# Shaping an antibody against DNA polymerase III subunit chi

The very first residue of the target, a methionine, rests against a histidine and a tryptophan of the starting antibody. It belongs to the chi subunit of bacterial DNA polymerase III, where the binding site also includes a hydrophobic helix face and several arginines. All structures and outcomes here are computed, with no experiment behind them.

Target sequence: MTQVDFYILKEQAKANRYMLACRLVEKIYHQGRRVFIHTVSNEEARHMDRLLWTFRQGSFVPHAQLQDANSAVTPVIIGCGGDAVEESDVLINLTTDVPNFFSRFERVAEVIDKEPELKTAGRERFRFYRDRGYPLNTHEIS

Starting antibody Fv: VH: QVQLVQSGAEVKKPGASVKVSCKASGYTFTRHGIHWVRQAPGQRPEWMGWILPYSGSTKYSQKFQDRVNLTRDTSASTVFMELINLRFEDTAIYYCIRDPDFEPWGQGTLVTVSS VL: EIVLTQSPLSLPVTLGQPASISCRSSQDLSALLGGSFLNWFQQRPGQSPRRLIYKASNRDSGVPDRFSGSGSGTDFTLRISRVEAEDIGVYYCMQNLRSQKTFGQGTRLEIK

Co-folded model of the target and the binder:
């Protein structure tokens, strides 16, 4: 059963959605879990790939973009618009829509950045899950 | 007022099946999942499974997955739990429970398995 | 499977005195950013369980303020500051982190 966590960046937060995603990935990885990061563009996927190497001194999380990933050895996979059909543990959604494959995952992390249009898209995603009865938890990030 | 009202107590023989109903009221039925939990006398509650009334999707405990079936009737705002091939150890009170708050619980349905 | 171990299993108390119940988890129940997925339930004799505490420390609506929850990670505590007669029953912890929900063994609270 899919559980949904909303991570809402407050106006005073210094992190953006990409930095927050890196923090989530690090915690999920250290829990021994797998992560699929869903992005909308090759530019976002490459940005996340680079940022995971550099976002925190001394952090090392094995990761790869979907086209380069070997799921047997890579616990964190970064997708660009496509589905990673073998992944079913944790989804981090950096896009504005609910992906049609969301329900395969045990847990979905929805990240809501500060920009007004991203907040509006985030409210629509929240409504989607709520109206369908998925468990929802909300976390405000400052 | 949110309520979950279950069907009455049942007495069954080993090898039979039981089907317990759980009627929801006081909220939008399709906006909440329903868990099923059983409690044998003097024992801790034991999670059996979950159903999402919106889609009919289910998740079962590994212990029960071969014997339990959860269904719903959205027009009647009702969930059903069927347990097949009953054994003596299946004697318990069976509860339906609203997700995600785990509140409220139904009043419970005693199922007694005796020869 | 996440195993929850409660202590004590039987807790005789004097009316008006405090009570404390421990729950230890075989796995870390922490949320990714803050909080813990641990709930506390009260089951009075002959009744369905009732939720008291969610996310380790948040008291449910209508639960008296003499009930409090604390702890994080793997170690959690339910406290009753002053036990009243209506508090008799069995108390369960439950983890809500994973899809398969699991409960502690229960702690039976009785008046001496």
């Amino acid at each position: 059963m899919t559980q949904v966590d909303f991570y809402i960046l407050k106006e005073q937060a210094k992190a953006n959605r990409y930095m927050l995603a890196c923090r989530l990935v690090e915690k999920i990885y250290h829990q021994g879990r797998r992560v699929f990061i869903h992005t909308v563009s090759n530019e976002e996927a490459r940005h996340m790939d680079r940022l995971l190497w550099t976002f925190r001194q001394g952090s090392f999380v094995p990761h790869a973009q979907l086209q380069d990933a070997n799921s047997a050895v890579t616990p964190v996979i970064i997708g660009c618009g496509g589905d990673a059909v073998e992944e079913s543990d944790v989804l981090i959604n950096l896009t504005t829509d609910v992906p049609n494959f969301f329900s395969r995952f045990e847990r979905v992390a929805e990240v809501i950045d500060k920009e007004p249009e991203l907040k509006t898209a985030g409210r629509e995603r929240f409504r989607f899950y709520r109206d369908r009865g998925y468990p929802l938890n909300t976390h405000e990030i400052s | 007022q949110v309520q979950l009202v279950q069907s009455g107590a049942e007495v069954k023989k080993p090898g039979a099946s039981v089907k317990v109903s759980c009627k929801a009221s006081g909220y939008t039925f399709t906006r909440h999942g329903i868990h099923w939990v059983r409690q044998a006398p003097g024992q801790r509650p034991e999670w059996m499974g979950w159903i999402l009334p919106y889609s009919g999707s289910t998740k079962y405990s590994q212990k029960f997955q071969d014997r339990v079936n959860l269904t719903r009737d959205t027009s009647a705002s009702t969930v059903f739990m069927e347990l097949i091939n009953l054994r003596f150890e299946d004697t318990a009170i069976y509860y339906c429970i609203r997700d995600p708050d785990f509140e409220p619980w139904g009043q419970g349905t005693l199922v007694t398995v005796s020869s | 499977e996440i195993v929850l171990t409660q202590s004590p299993l039987s807790l005789p108390v004097t009316l008006g005195q405090p009570a404390s119940i421990s729950c230890r988890s075989s796995q870390d129940l922490s949320a990714l950013l803050g909080g813990s997925f641990l709930n506390w339930f009260q089951q009075r004799p002959g009744q369905s369980p009732r939720r008291l505490i969610y996310k380790a420390s948040n008291r449910d609506s209508g639960v008296p303020d003499r009930f409090s929850g604390s702890g994080s990670g793997t170690d959690f505590t339910l406290r009753i500051s002053r036990v009243e007669a209506e508090d008799i029953g069995v108390y369960y912890c439950m983890q809500n982190l994973r899809s398969q929900k699991t409960f502690g063994q229960g702690t039976r609270l009785e008046i001496k």

Heavy and light chain residues carry the prefixes H: and L:, while target residues have none. Numbering is sequential along each chain.

## 1. H:Leu52Phe

H:Leu52Phe, in CDR-H2, is strongly disfavored by the calculation. The leucine lies against the target loop at Gly133 and Tyr134. The mutant yields no reliable pose, perhaps because a rigid ring cannot fit so close to the target's backbone.

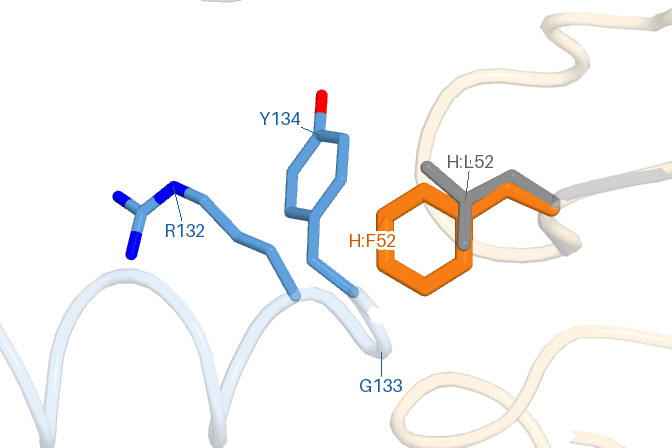
H:Leu52Phe overlaid on the parent pose, with the old side chain gray, the new one orange, and target Arg132, Gly133 and Tyr134 blue. Only one of the repeated predictions is pictured each time, with dashes for its possible hydrogen bonds; some don't hold up in repeat predictions, and the text doesn't count them.

## 2. H:Gly33Leu

With H:Gly33Leu in CDR-H1, computed binding goes down sharply. The glycine only grazes target Gly133, so there may be little room for a side chain, although no dependable model of the mutant complex confirms this.

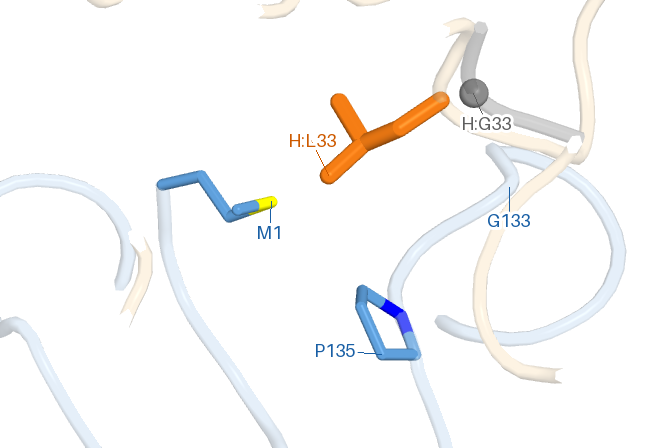
H:Gly33Leu placed on the parent pose beside target Met1, Gly133 and Pro135.

## 3. L:Leu33Arg

The calculation heavily disfavors L:Leu33Arg in CDR-L1. Leucine nestles among Tyr7, Leu24 and Ile141, whereas the arginine candidate cannot be placed with confidence. Burying a charge among these hydrophobic side chains is probably costly.

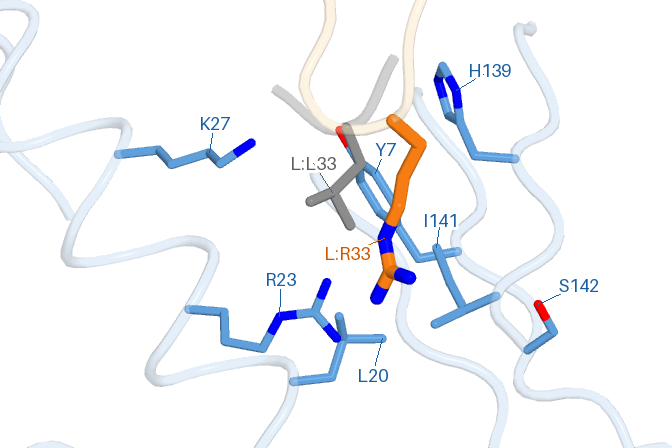
L:Leu33Arg superimposed on the parent pose, near target Tyr7, Arg23, Lys27 and Ile141.

## 4. H:Arg31Asn and L:Arg98Glu

This candidate pairs H:Arg31Asn in CDR-H1 with L:Arg98Glu in CDR-L3, and computed binding falls steeply. In the parent sequence, H:Arg31 forms a salt bridge with Asp131, and L:Arg98 forms one with Glu106. Neither replacement can keep its bridge, and no trustworthy pose emerges. The effects of the two mutations cannot be separated here.

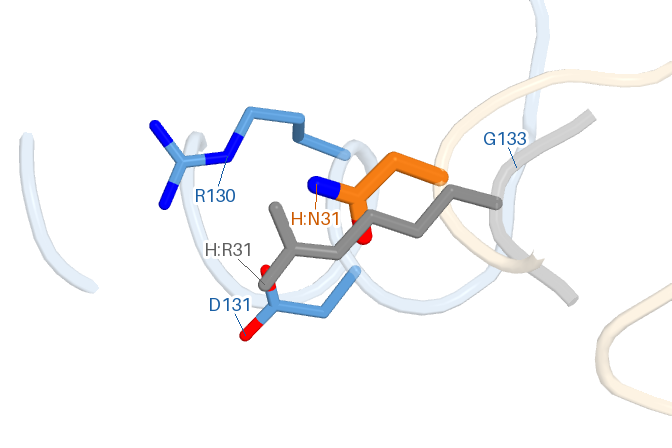
H:Arg31Asn with target Arg130, Asp131 and Gly133.

## 5. L:Leu32Ile

L:Leu32Ile, in CDR-L1, is favored by the calculation and joins the parent sequence. Isoleucine keeps the leucine's contacts with Leu24 and Ile28 on the target helix, but gives up Tyr7 and a backbone hydrogen bond to Lys27. Elsewhere, H:Lys59 settles against Met1. The different branching may suit the helix, though the contacts alone do not explain the gain.

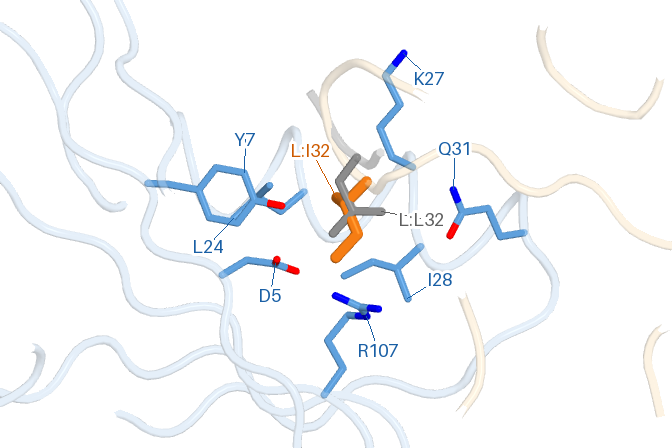
L:Leu32Ile among target Tyr7, Leu24, Lys27 and Ile28.

## 6. L:Arg98Met

Computed binding goes down with L:Arg98Met. The arginine lies along Arg33, despite their like charges, and pairs with Glu106. Methionine merely brushes Gln3 and Glu106. New contacts from H:Arg31 to Arg130 and from L:Ala31 to Gln31 apparently cannot repay the lost packing and salt bridge.

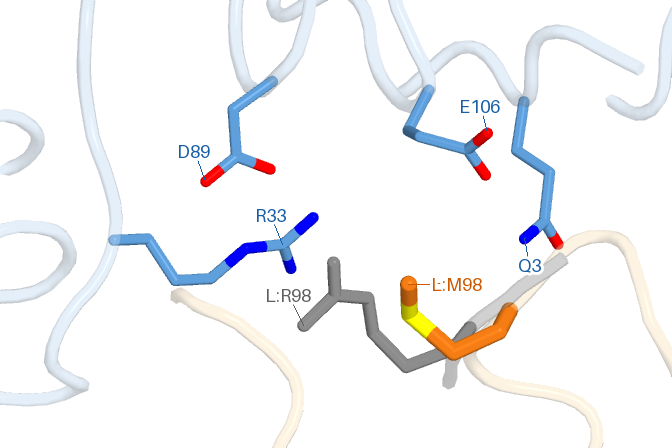
L:Arg98Met with target Gln3, Arg33, Asp89 and Glu106.

## 7. H:Asp101Glu and L:Gly35Pro

H:Asp101Glu in CDR-H3 arrives with L:Gly35Pro in CDR-L1, and computed binding goes up. Both are carried forward.

Neither original residue has a lasting target contact, while the glutamate lightly meets Asn137 and the proline skims His139. L:Ile32 gains packing against Arg107, and L:Leu33 gains a backbone hydrogen bond to Tyr7. In exchange, H:Pro100 leaves Pro135 and L:Phe37 leaves Arg107. Proline may stiffen the loop in a useful shape, but neither mutation can be credited alone.

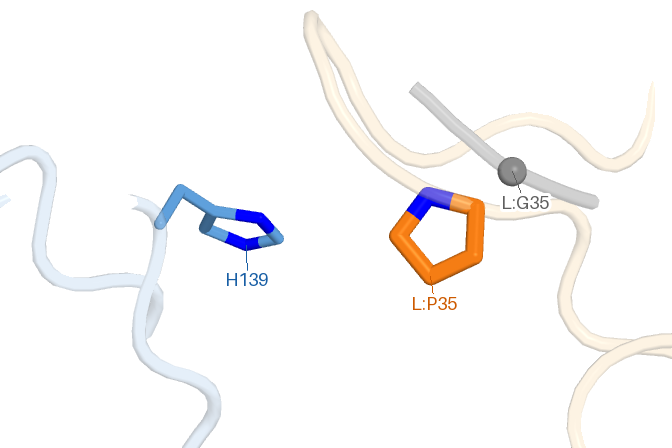
L:Gly35Pro beside target His139.

## 8. H:Arg31Val

H:Arg31Val leaves computed binding about level, and the parent sequence keeps its arginine. Valine still touches Asp131, losing the salt bridge but also the nearby like charge of Arg130. These effects may cancel, which hints that the light chain mutation was the greater problem in candidate 4.

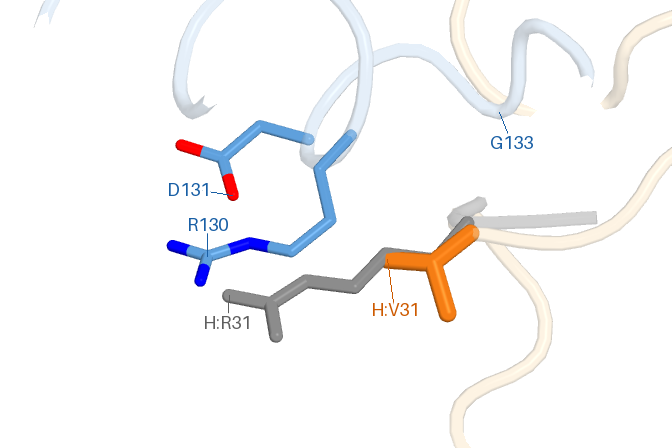
H:Arg31Val facing target Arg130, Asp131 and Gly133.

## 9. L:Leu33Asp

L:Leu33Asp sends computed binding far down. Aspartate forms a salt bridge with Arg23 and leans on Lys27, but forfeits the leucine's packing against Tyr7 and Leu24 and its backbone hydrogen bond to Tyr7. With both charges now disfavored here, hydrophobic contact seems to be what matters.

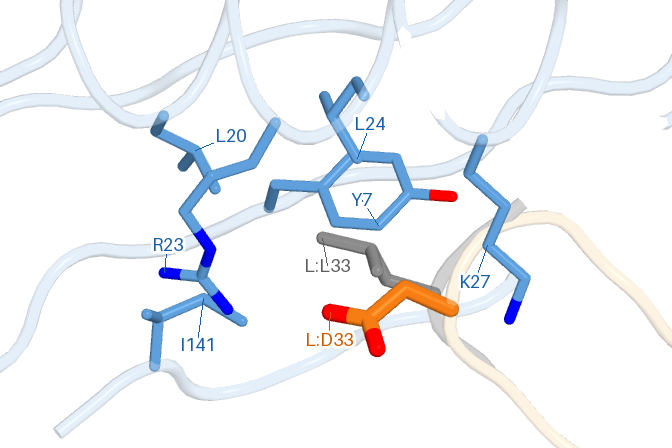
L:Leu33Asp with target Tyr7, Arg23, Leu24 and Lys27.

## 10. H:Leu52Asn

The calculation strongly disfavors H:Leu52Asn. Asparagine trades packing against Gly133 and Tyr134 for a hydrogen bond to the backbone of Arg132. Taken with the phenylalanine result, this suggests that the position needs both moderate size and nonpolar character.

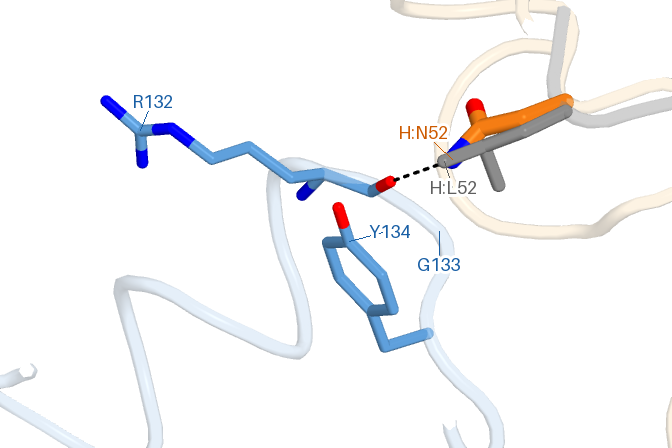
H:Leu52Asn beside target Arg132, Gly133 and Tyr134.

## 11. L:Ile32Asn

A large drop in computed binding follows L:Ile32Asn. In the parent sequence, isoleucine contacts Leu24, Lys27, Ile28 and Arg107, while the mutant finds no convincing pose. An amide would probably shed water here without finding enough hydrogen bond partners.

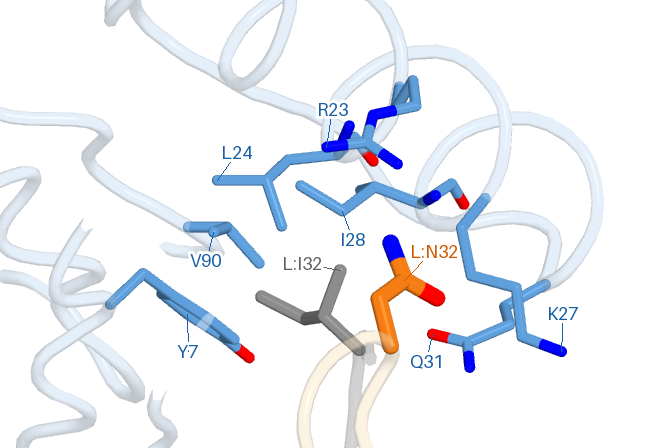
L:Ile32Asn overlaid on the parent pose, near target Leu24, Lys27, Ile28 and Val90.

## 12. L:Ile32Phe

L:Ile32Phe is favored by the calculation and enters the parent sequence. The ring keeps Ile28 and Arg107, lets go of Leu24 and Lys27, and reaches Gln31, Arg33 and Val90. A larger nonpolar group plausibly spans the space between the helix and nearby strands better.

The surrounding loop adjusts too. L:Ser30 gains a hydrogen bond to Gln31, L:Pro35 presses against His139, and the backbone hydrogen bond to Tyr7 passes from L:Leu33 to L:Ala31.

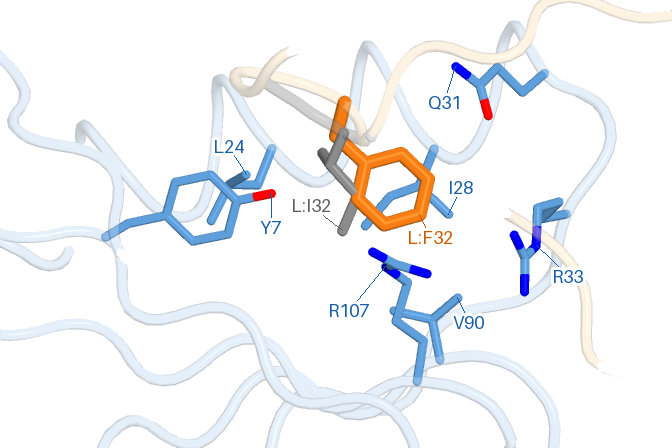
L:Ile32Phe among target Ile28, Gln31, Arg33, Val90 and Arg107.

## 13. H:Gly33Asn and L:Lys101Pro

Together, H:Gly33Asn and the CDR-L3 mutation L:Lys101Pro are heavily disfavored. The asparagine reaches Met1, while the proline loses the lysine's faint contacts with Met1 and Gln3. H:Lys59 comes off Met1, and Glu106 loses both packing from L:Arg98 and a backbone hydrogen bond from L:Ser99. Crowding near Met1, a distorted CDR-L3 or both could be responsible.

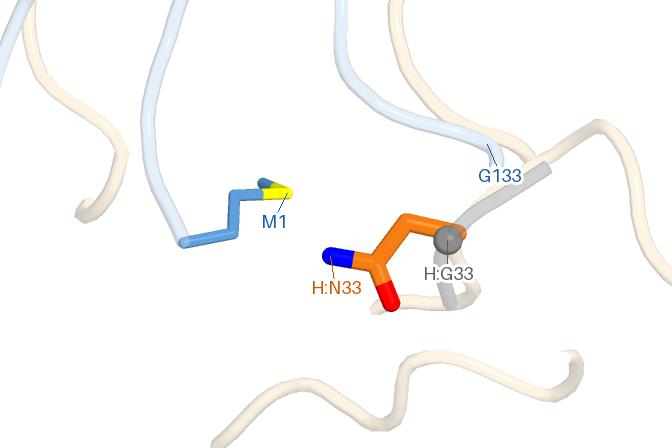
H:Gly33Asn with target Met1 and Gly133.

## 14. L:Ser99Asp

Computed binding goes down steeply with L:Ser99Asp in CDR-L3. Serine holds Glu106 through backbone and side chain hydrogen bonds. Aspartate stays in contact but loses both bonds, and its negative charge likely repels the glutamate. L:Ser30 also loses its hydrogen bond to Gln31, and L:Phe32 its contact with Arg33.

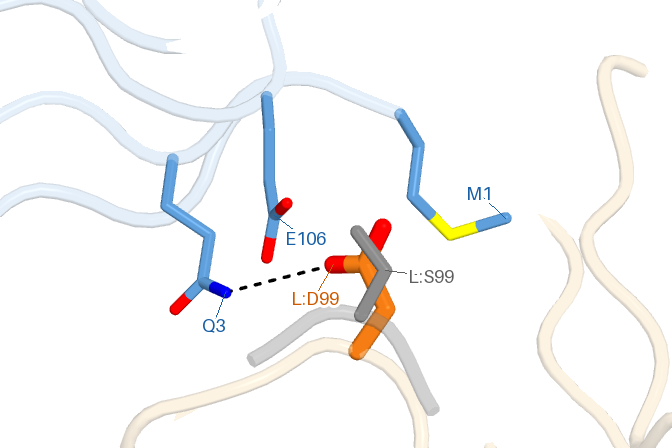
L:Ser99Asp with target Met1, Gln3 and Glu106.

## The resulting design

Candidate 12 is the best overall, with computed binding far above the start. Relative to the starting antibody, it carries H:Asp101Glu, L:Leu32Phe and L:Gly35Pro.

Final sequence: VH: QVQLVQSGAEVKKPGASVKVSCKASGYTFTRHGIHWVRQAPGQRPEWMGWILPYSGSTKYSQKFQDRVNLTRDTSASTVFMELINLRFEDTAIYYCIRDPEFEPWGQGTLVTVSS VL: EIVLTQSPLSLPVTLGQPASISCRSSQDLSAFLGPSFLNWFQQRPGQSPRRLIYKASNRDSGVPDRFSGSGSGTDFTLRISRVEAEDIGVYYCMQNLRSQKTFGQGTRLEIK

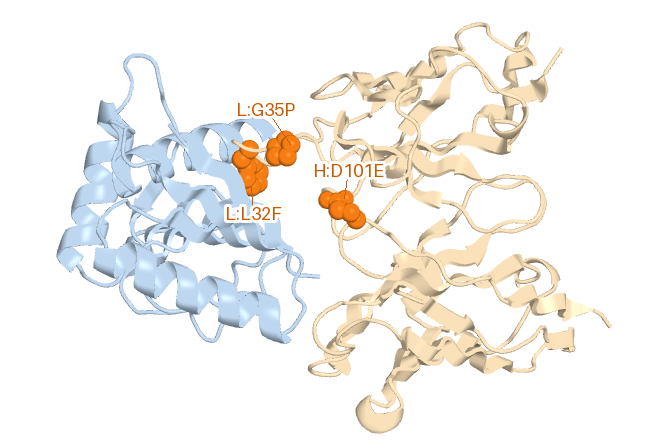
The whole final complex, with the target pale blue, the binder pale orange and side chains that differ from the start as orange spheres.

## What this target wants from a binder

The predictions favor hydrophobic side chains in CDR-L1. Phenylalanine does best among those tried at L:32, against Ile28 and Val90, and leucine suits L:33, against Tyr7 and Leu24. L:Pro35 and H:Glu101 are favored as a pair.

At Glu106, the calculation prefers polar partners: a salt bridge from L:Arg98 and hydrogen bonds from L:Ser99. Near Gly133, it prefers a medium-sized hydrophobic residue at H:52 and glycine at H:33. H:31 is more forgiving, accepting valine in place of arginine.

The predictions argue against a charge at L:33, a polar amide at L:32 or H:52, extra bulk at H:33 or H:52, and an acid beside Glu106. In these models, a new salt bridge or hydrogen bond does not make up for lost hydrophobic packing.